A nanobody against a Halobacillus DUF3221 domain-containing protein

The target was a DUF3221 domain-containing protein from Halobacillus: MKRALFFFLMILIFTACHPGQGEGGLLSKKQVLTIKPDADYIEMKDGAVYTHGVDWIEEKDYTKGERVGIVEEGMANHLPVGAELYTTKEPSGVLIAEYSGDTKRYLVAMGE

The starting nanobody, numbered sequentially like the target, was: EVQLVESGGGLVQAGGSLRLSCVASGITNISEYMAWYRQPPGNERDWVATIILGLTFYADSVKGRFTVSRDNAKNTLYLQMNSLEPEDTATYYCWDRQRRIWGQGTLVTVSS

Co-folded model of the target and the binder:
């Protein structure tokens, strides 16, 4: 057990030392929360995780695109259930969330 | 039934170029979250490139040499591979993350 735990921990440590090596170059929710425990996130059904508070996307102009979903129970930790999720027309990796007349921008959580 | 079919693989000399196609059938549009993976002979499947909401990013080993793109009118994902090296020899797979389906693969062999 201790050797198996040590080997398992070594694998997790190497993965954590390269937090950007999630599946397909994307970070999992666990990896996102390991990096920032209070991250404001959306986890989409395909497993992609998006985070709010990325300074450089807040300064860009985006054109709201198609609606791709609505926040369901358990998808987000800050957005209310029923918030609408839109793409941008630009190739950005960004979701625009709309709720109660407000908007927030969420960037896909990528590895480095 | 949704199916992904890769094509464009073959034998190519080192330094050469090749373009892979992944054609989706049974759907109107390919998913926003698509990826390319490869499996070298005798090795595990490795991530190559991702396109998600128009944003593209790549494994370090292929950056600057490979380009992913999509043509929605043809339901096709592309992988342009330039400056090929013998270590790029692998079976290349298209991955639809949203639908969680793999293509059957196309073999690329790069000779010295």

All structures and binding effects described here were computed, and none was measured.

The first mutant changed the binder's tyrosine 33 to phenylalanine and was predicted to bind less tightly than the starting design. In CDR1, Tyr33 had rested against the target's Asp46. Only a hydroxyl was removed, yet no reliable pose emerged, suggesting that a polar group suited this acidic neighbour.

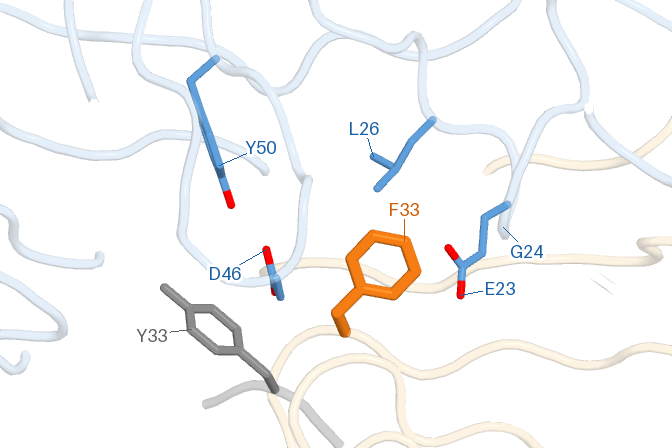
Tyrosine 33 to phenylalanine near target Asp46 and Tyr50, with the old side chain gray, the new one orange and target residues blue. Each close-up shows one of several predicted models, with close polar atoms joined by dashes; the description keeps to bonds found in a majority of the models.

Arginine 97 to lysine, in CDR3, was modelled as an affinity-reducing change. Arg97 had only grazed the target's Glu23, Asp46, Gly47 and Ala48. Lysine kept the charge but left the pose uncertain, so arginine's reach or hydrogen bonding may have mattered.

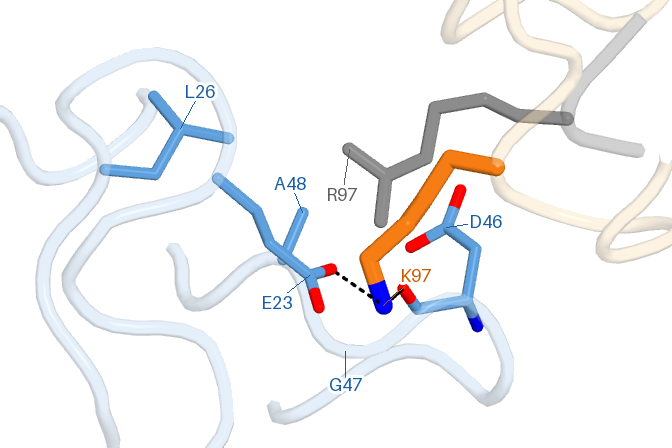
Arginine 97 to lysine near target Glu23 and Asp46.

For tyrosine 33 to arginine with leucine 53 to tyrosine, the predicted outcome was a large loss of binding. In CDR2, Leu53 had packed against the target's Tyr50, Gly93 and Leu95 and made backbone hydrogen bonds with Ser92 and Gly93. Without a dependable structure, neither change could be singled out.

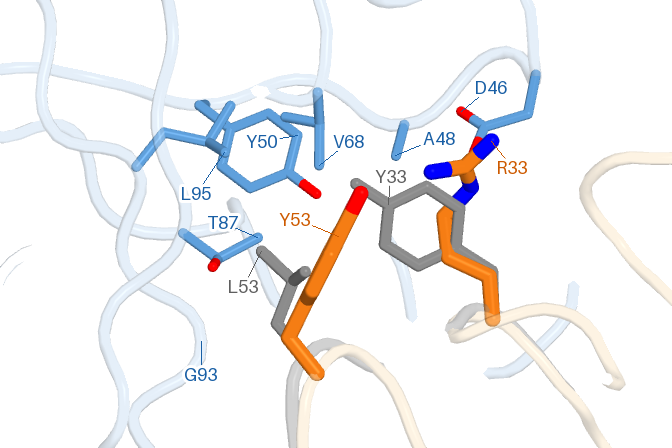
Tyrosine 33 to arginine and leucine 53 to tyrosine, laid onto the earlier pose near target Asp46, Tyr50 and Leu95.

With leucine 53 to aspartate and leucine 55 to isoleucine, computed affinity decreased sharply. Leu55 had lain against the target's Gly93 and Met110. The mutant could not be placed reliably, but burying a carboxylate in Leu53's largely nonpolar site was a plausible cost.

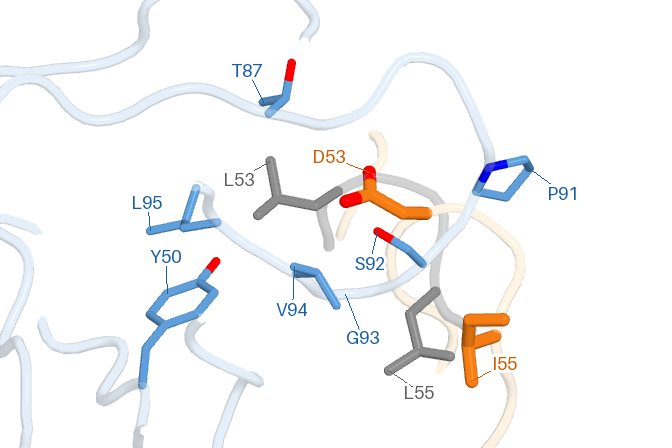
Leucine 53 to aspartate and leucine 55 to isoleucine near target Tyr50, Gly93 and Leu95.

Changing glutamate 32 to proline, leucine 55 to alanine and alanine 59 to valine enhanced predicted binding, and this mutant became the working design. Positions 32 and 59 made no steady target contact before or after, and Ala55 only brushed the target's Ser92 and Gly93. Elsewhere, the binder's Arg97 gained a salt bridge to target Asp46, and its Trp95 met target Pro19, while Tyr33 and Phe57 lost their packing on target Asp46 and Leu26, respectively. The benefit may have come from this resettling, with no single change demonstrably responsible.

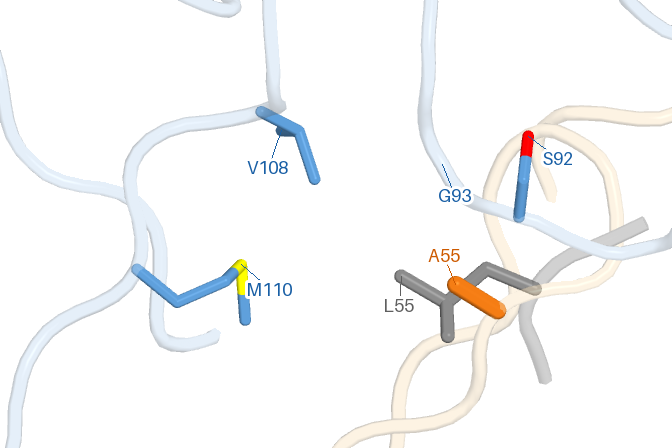
Leucine 55 to alanine near target Ser92, Gly93 and Met110.

The mutant combining threonine 50 to aspartate, leucine 53 to isoleucine and phenylalanine 57 to leucine was expected to bind far less tightly than the working design. Thr50 had hydrogen-bonded to the backbone of target Gly24, and Phe57 had covered target Val108 and Met110. No trustworthy pose resulted, though trading a hydroxyl donor for a carboxylate could have broken that bond.

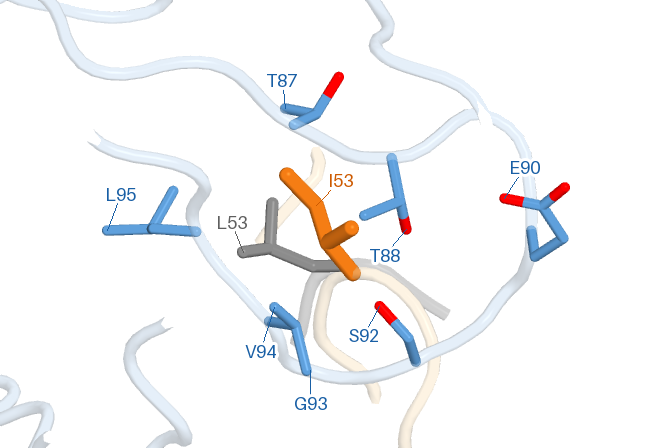
Leucine 53 to isoleucine, laid onto the earlier pose near target Ser92, Gly93 and Leu95.

Tyrosine 33 to arginine with alanine 55 to asparagine was strongly affinity-reducing in the model. Both original residues had touched the target only lightly, and the new arrangement was uncertain, so the contacts offered no explanation.

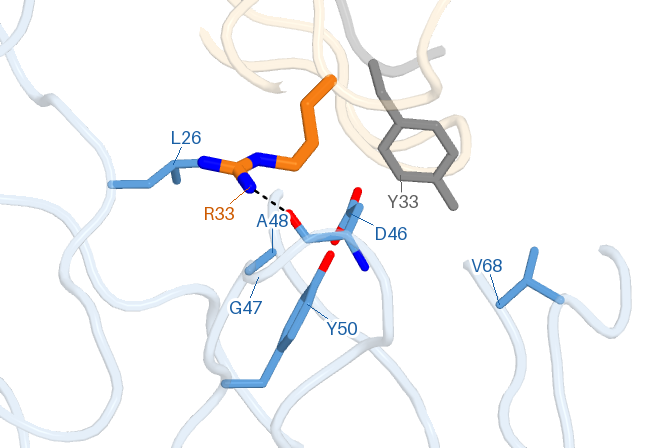
Tyrosine 33 to arginine near target Asp46, Tyr50 and Val68.

For leucine 53 to tyrosine with phenylalanine 57 to asparagine, the predicted outcome was a gain in binding, and both changes were kept. Tyr53 gave up leucine's contacts and lay against target Thr87, while the binder's Gly54 took over backbone bonding to target Ser92. Asn57 stayed against target Met110 and added hydrogen bonds to the backbone of Gly25 and Gly111, as suits a small amide beside exposed loop glycines. The binder's Tyr33 also regained target Asp46 and hydrogen-bonded to target Tyr50. These polar contacts probably helped, although the changes were not separated.

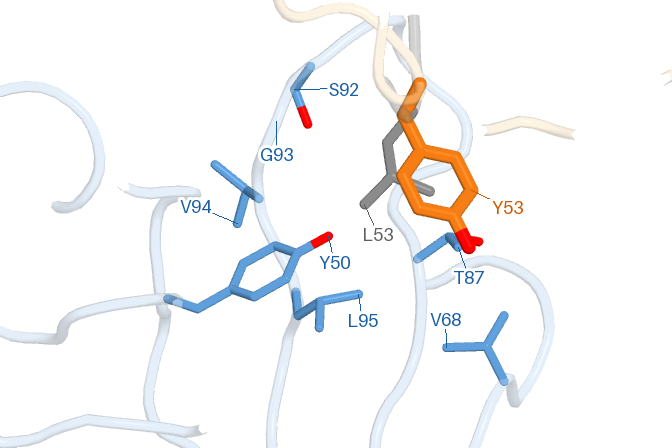
Leucine 53 to tyrosine near target Tyr50, Val68 and Thr87.

As a result of changing asparagine 57 to methionine, computed affinity decreased. Methionine packed against the target's Gly25 and Met110 but lost both hydrogen bonds to the backbone, and the binder's Tyr33 lost its bond to target Tyr50. Nonpolar contact apparently could not replace the amide.

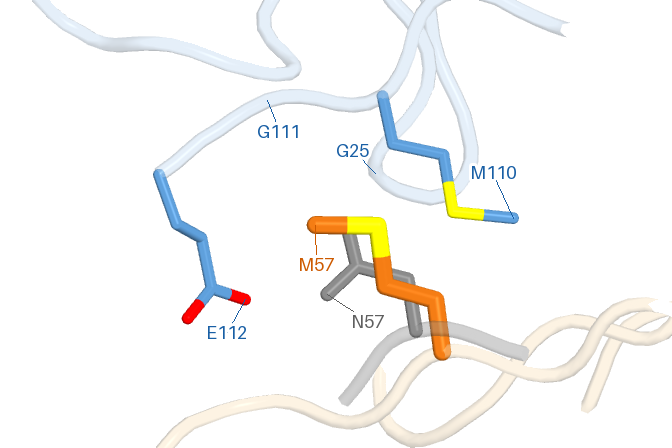
Asparagine 57 to methionine near target Gly25, Met110 and Gly111.

Changing alanine 55 to asparagine severely impaired predicted binding. In the working design, Ala55 now sat against target Met110. The mutant had no convincing pose, perhaps because a larger, polar group fitted poorly beside that hydrophobic side chain.

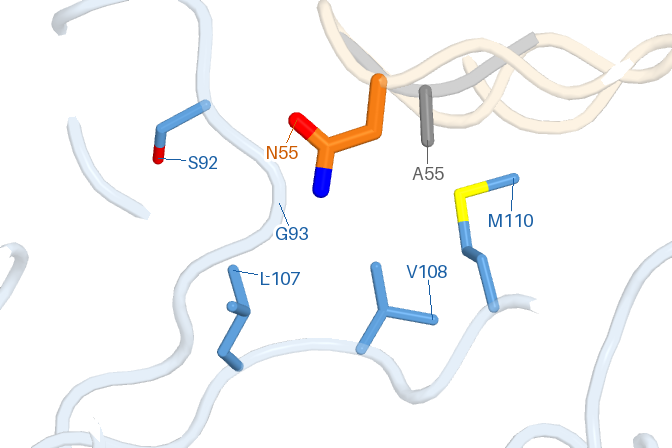
Alanine 55 to asparagine near target Gly93 and Met110.

Taken alone, arginine 97 to phenylalanine was predicted to make binding much weaker. Arg97 had held target Asp46 through a salt bridge and a hydrogen bond to its backbone, while leaning on target Leu26. Phenylalanine kept only the Leu26 contact, and new packing by the binder's Thr50 and Ile52 seemingly could not repay the polar losses.

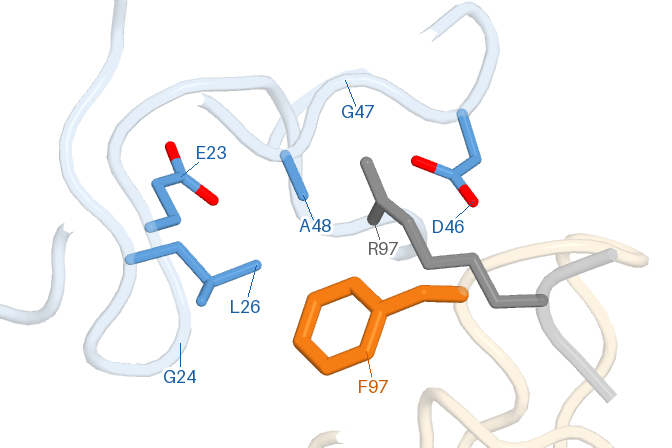
Arginine 97 to phenylalanine near target Leu26 and Asp46.

Threonine 50 to leucine with tyrosine 53 to serine was computed to be affinity-reducing. Leu50 exchanged the hydrogen bond to target Gly24 for packing on Leu26 and Met110, and Ser53 touched target Ser92 in place of Thr87. The binder's Tyr33 also lost its hold on target Asp46 and Tyr50. Any of these losses could have contributed.

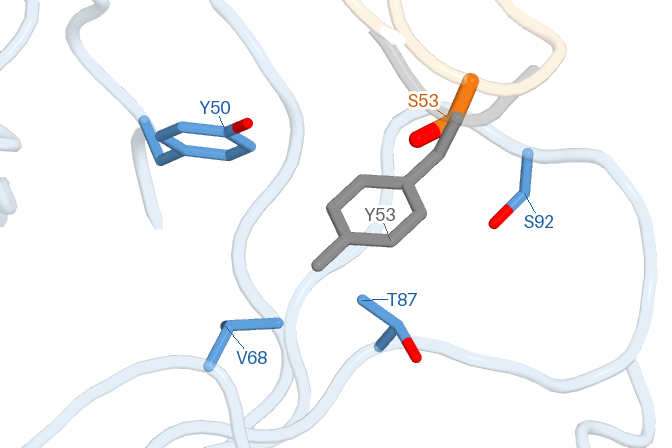
Tyrosine 53 to serine near target Thr87 and Ser92.

The predicted outcome of isoleucine 52 to leucine with arginine 97 to phenylalanine was a large loss of binding. Ile52 had nestled against the target's Leu26 and Met110, and the mutant's placement was unresolved. Phe97 alone had already been very costly, so little could be concluded about Leu52.

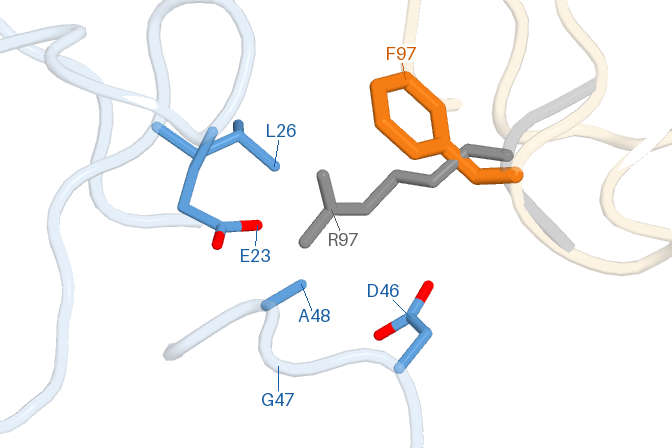
Arginine 97 to phenylalanine, laid onto the earlier pose near target Leu26 and Asp46.

On changing tyrosine 33 to asparagine, computed affinity increased greatly, and the mutant became the working design. Tyr33 had packed on target Asp46 but hydrogen-bonded to target Tyr50. Asn33 kept the packing and bonded to Asp46 itself. Meanwhile, the binder's Thr50 gained contact with target Leu26, and its Ile52 shifted from Leu26 to Val108. The short amide probably put a donor at a better distance from the aspartate and let neighbouring residues settle.

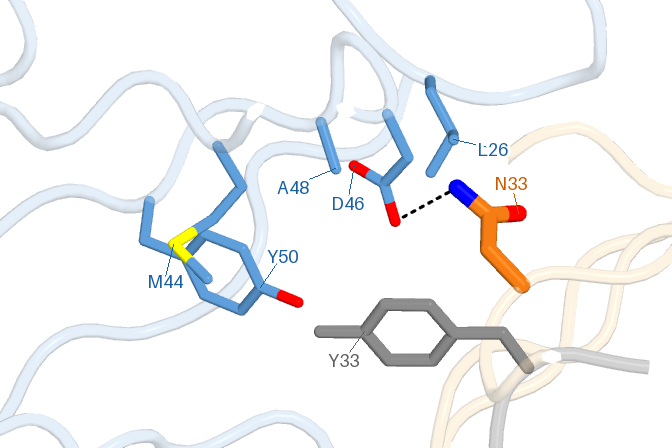
Tyrosine 33 to asparagine near target Leu26, Asp46 and Tyr50.

The glycine 54 to leucine mutant was expected to bind far less tightly. Leucine reached target Pro91 but lost the backbone hydrogen bond with Ser92. The binder's Asn33 also lost its bond to target Asp46, and packing on target Val108 and Met110 diminished, as though the added side chain had displaced the loop.

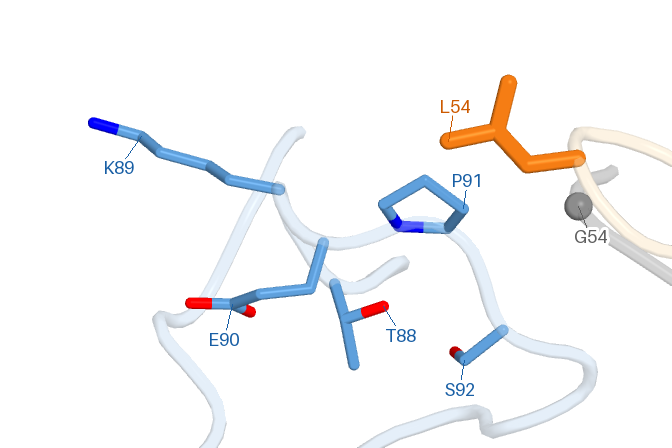
Glycine 54 to leucine near target Pro91 and Ser92.

Glycine 54 to phenylalanine was modelled as a strongly affinity-reducing change. The ring lay against the target's Pro91 and Ser92, and the backbone bond again disappeared, this time without losses elsewhere. Glycine's small size or conformational freedom therefore seemed to permit the close approach of the two backbones.

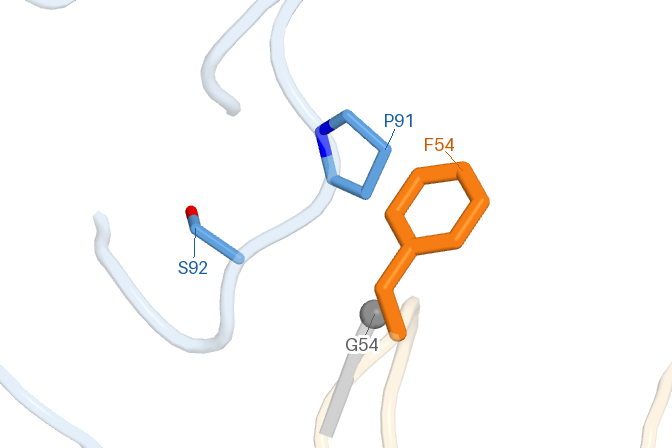
Glycine 54 to phenylalanine near target Pro91 and Ser92.

For tyrosine 53 to tryptophan with alanine 55 to threonine, the predicted outcome was a heavy loss of binding. Trp53 retained the target's Val68 and Thr87 and added packing and a hydrogen bond with Tyr50. Thr55 retained target Met110 and added Ser92 and Gly93. These richer contacts did not explain the result.

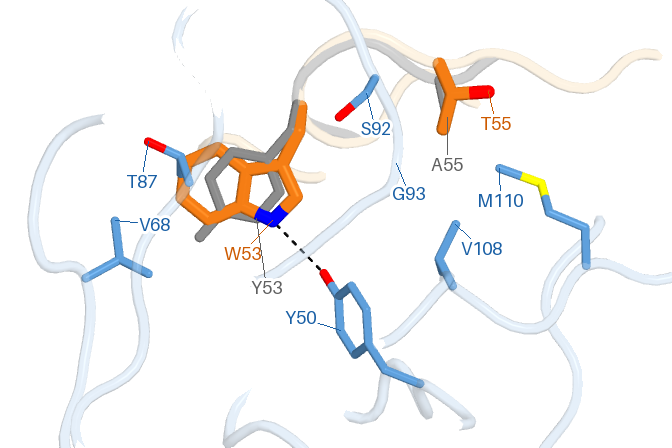
Tyrosine 53 to tryptophan and alanine 55 to threonine near target Tyr50, Thr87 and Met110.

With isoleucine 52 to tyrosine and tryptophan 95 to tyrosine, computed affinity fell steeply. Tyr52 kept target Val108, spread over Leu26, Ala48 and Tyr50, and hydrogen-bonded to Asp46. Tyr95 engaged the target's His18 and Pro19, where tryptophan no longer made steady contact. However, the binder's Asn33 lost both its bond and its packing with target Asp46, and its Tyr53 left target Val68. Tyr52 may have displaced a better partner for the aspartate, though neither change was tested alone.

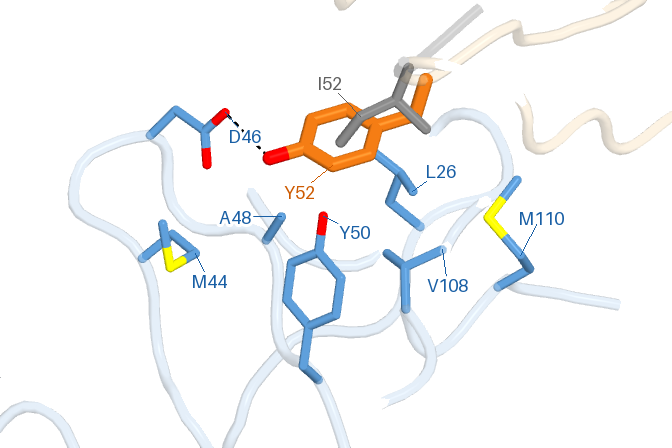
Isoleucine 52 to tyrosine near target Asp46, Tyr50 and Val108.

The best design carried Pro32, Asn33, Tyr53, Ala55, Asn57 and Val59, had a confidently modelled interface, and was predicted to bind far better than the start: EVQLVESGGGLVQAGGSLRLSCVASGITNISPNMAWYRQPPGNERDWVATIIYGATNYVDSVKGRFTVSRDNAKNTLYLQMNSLEPEDTATYYCWDRQRRIWGQGTLVTVSS

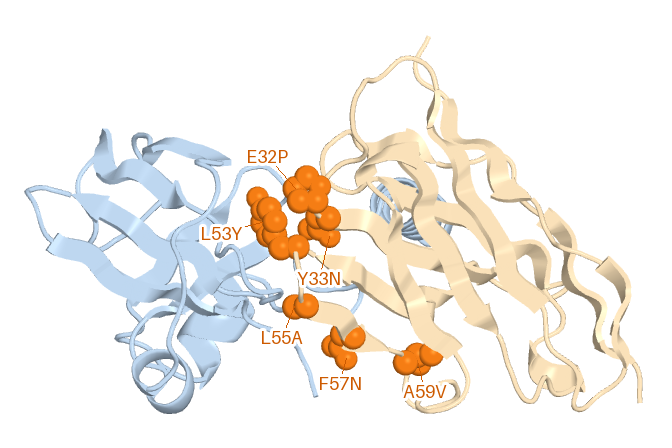
The final complex, with the target pale blue, the binder pale orange and side chains differing from the start as orange spheres.

Overall, the predictions favored a binder that hydrogen-bonded to the backbone of the target's loops. In the best design, Trp47 and Thr50 bonded to target Gly24, Asn57 to target Gly25 and Gly111, and Gly54 to target Ser92. A short amide at position 33, facing target Asp46, gave the clearest single gain. Arginine was preferred to lysine or phenylalanine at 97, although it ended up bonded to the backbone of target Glu23, with the binder's Gln98 against Asp46. Modest packing completed the interface: Ile52 on target Val108, Tyr53 on target Val68 and Thr87, and Ala55 on target Met110.

The predictions disfavored phenylalanine at binder position 33, bulk at 54, asparagine at 55 and methionine at 57. Arginine at 33 and aspartate at 50 or 53 also fared poorly, but appeared only in combinations. Extra packing generally did not pay when it cost an established hydrogen bond.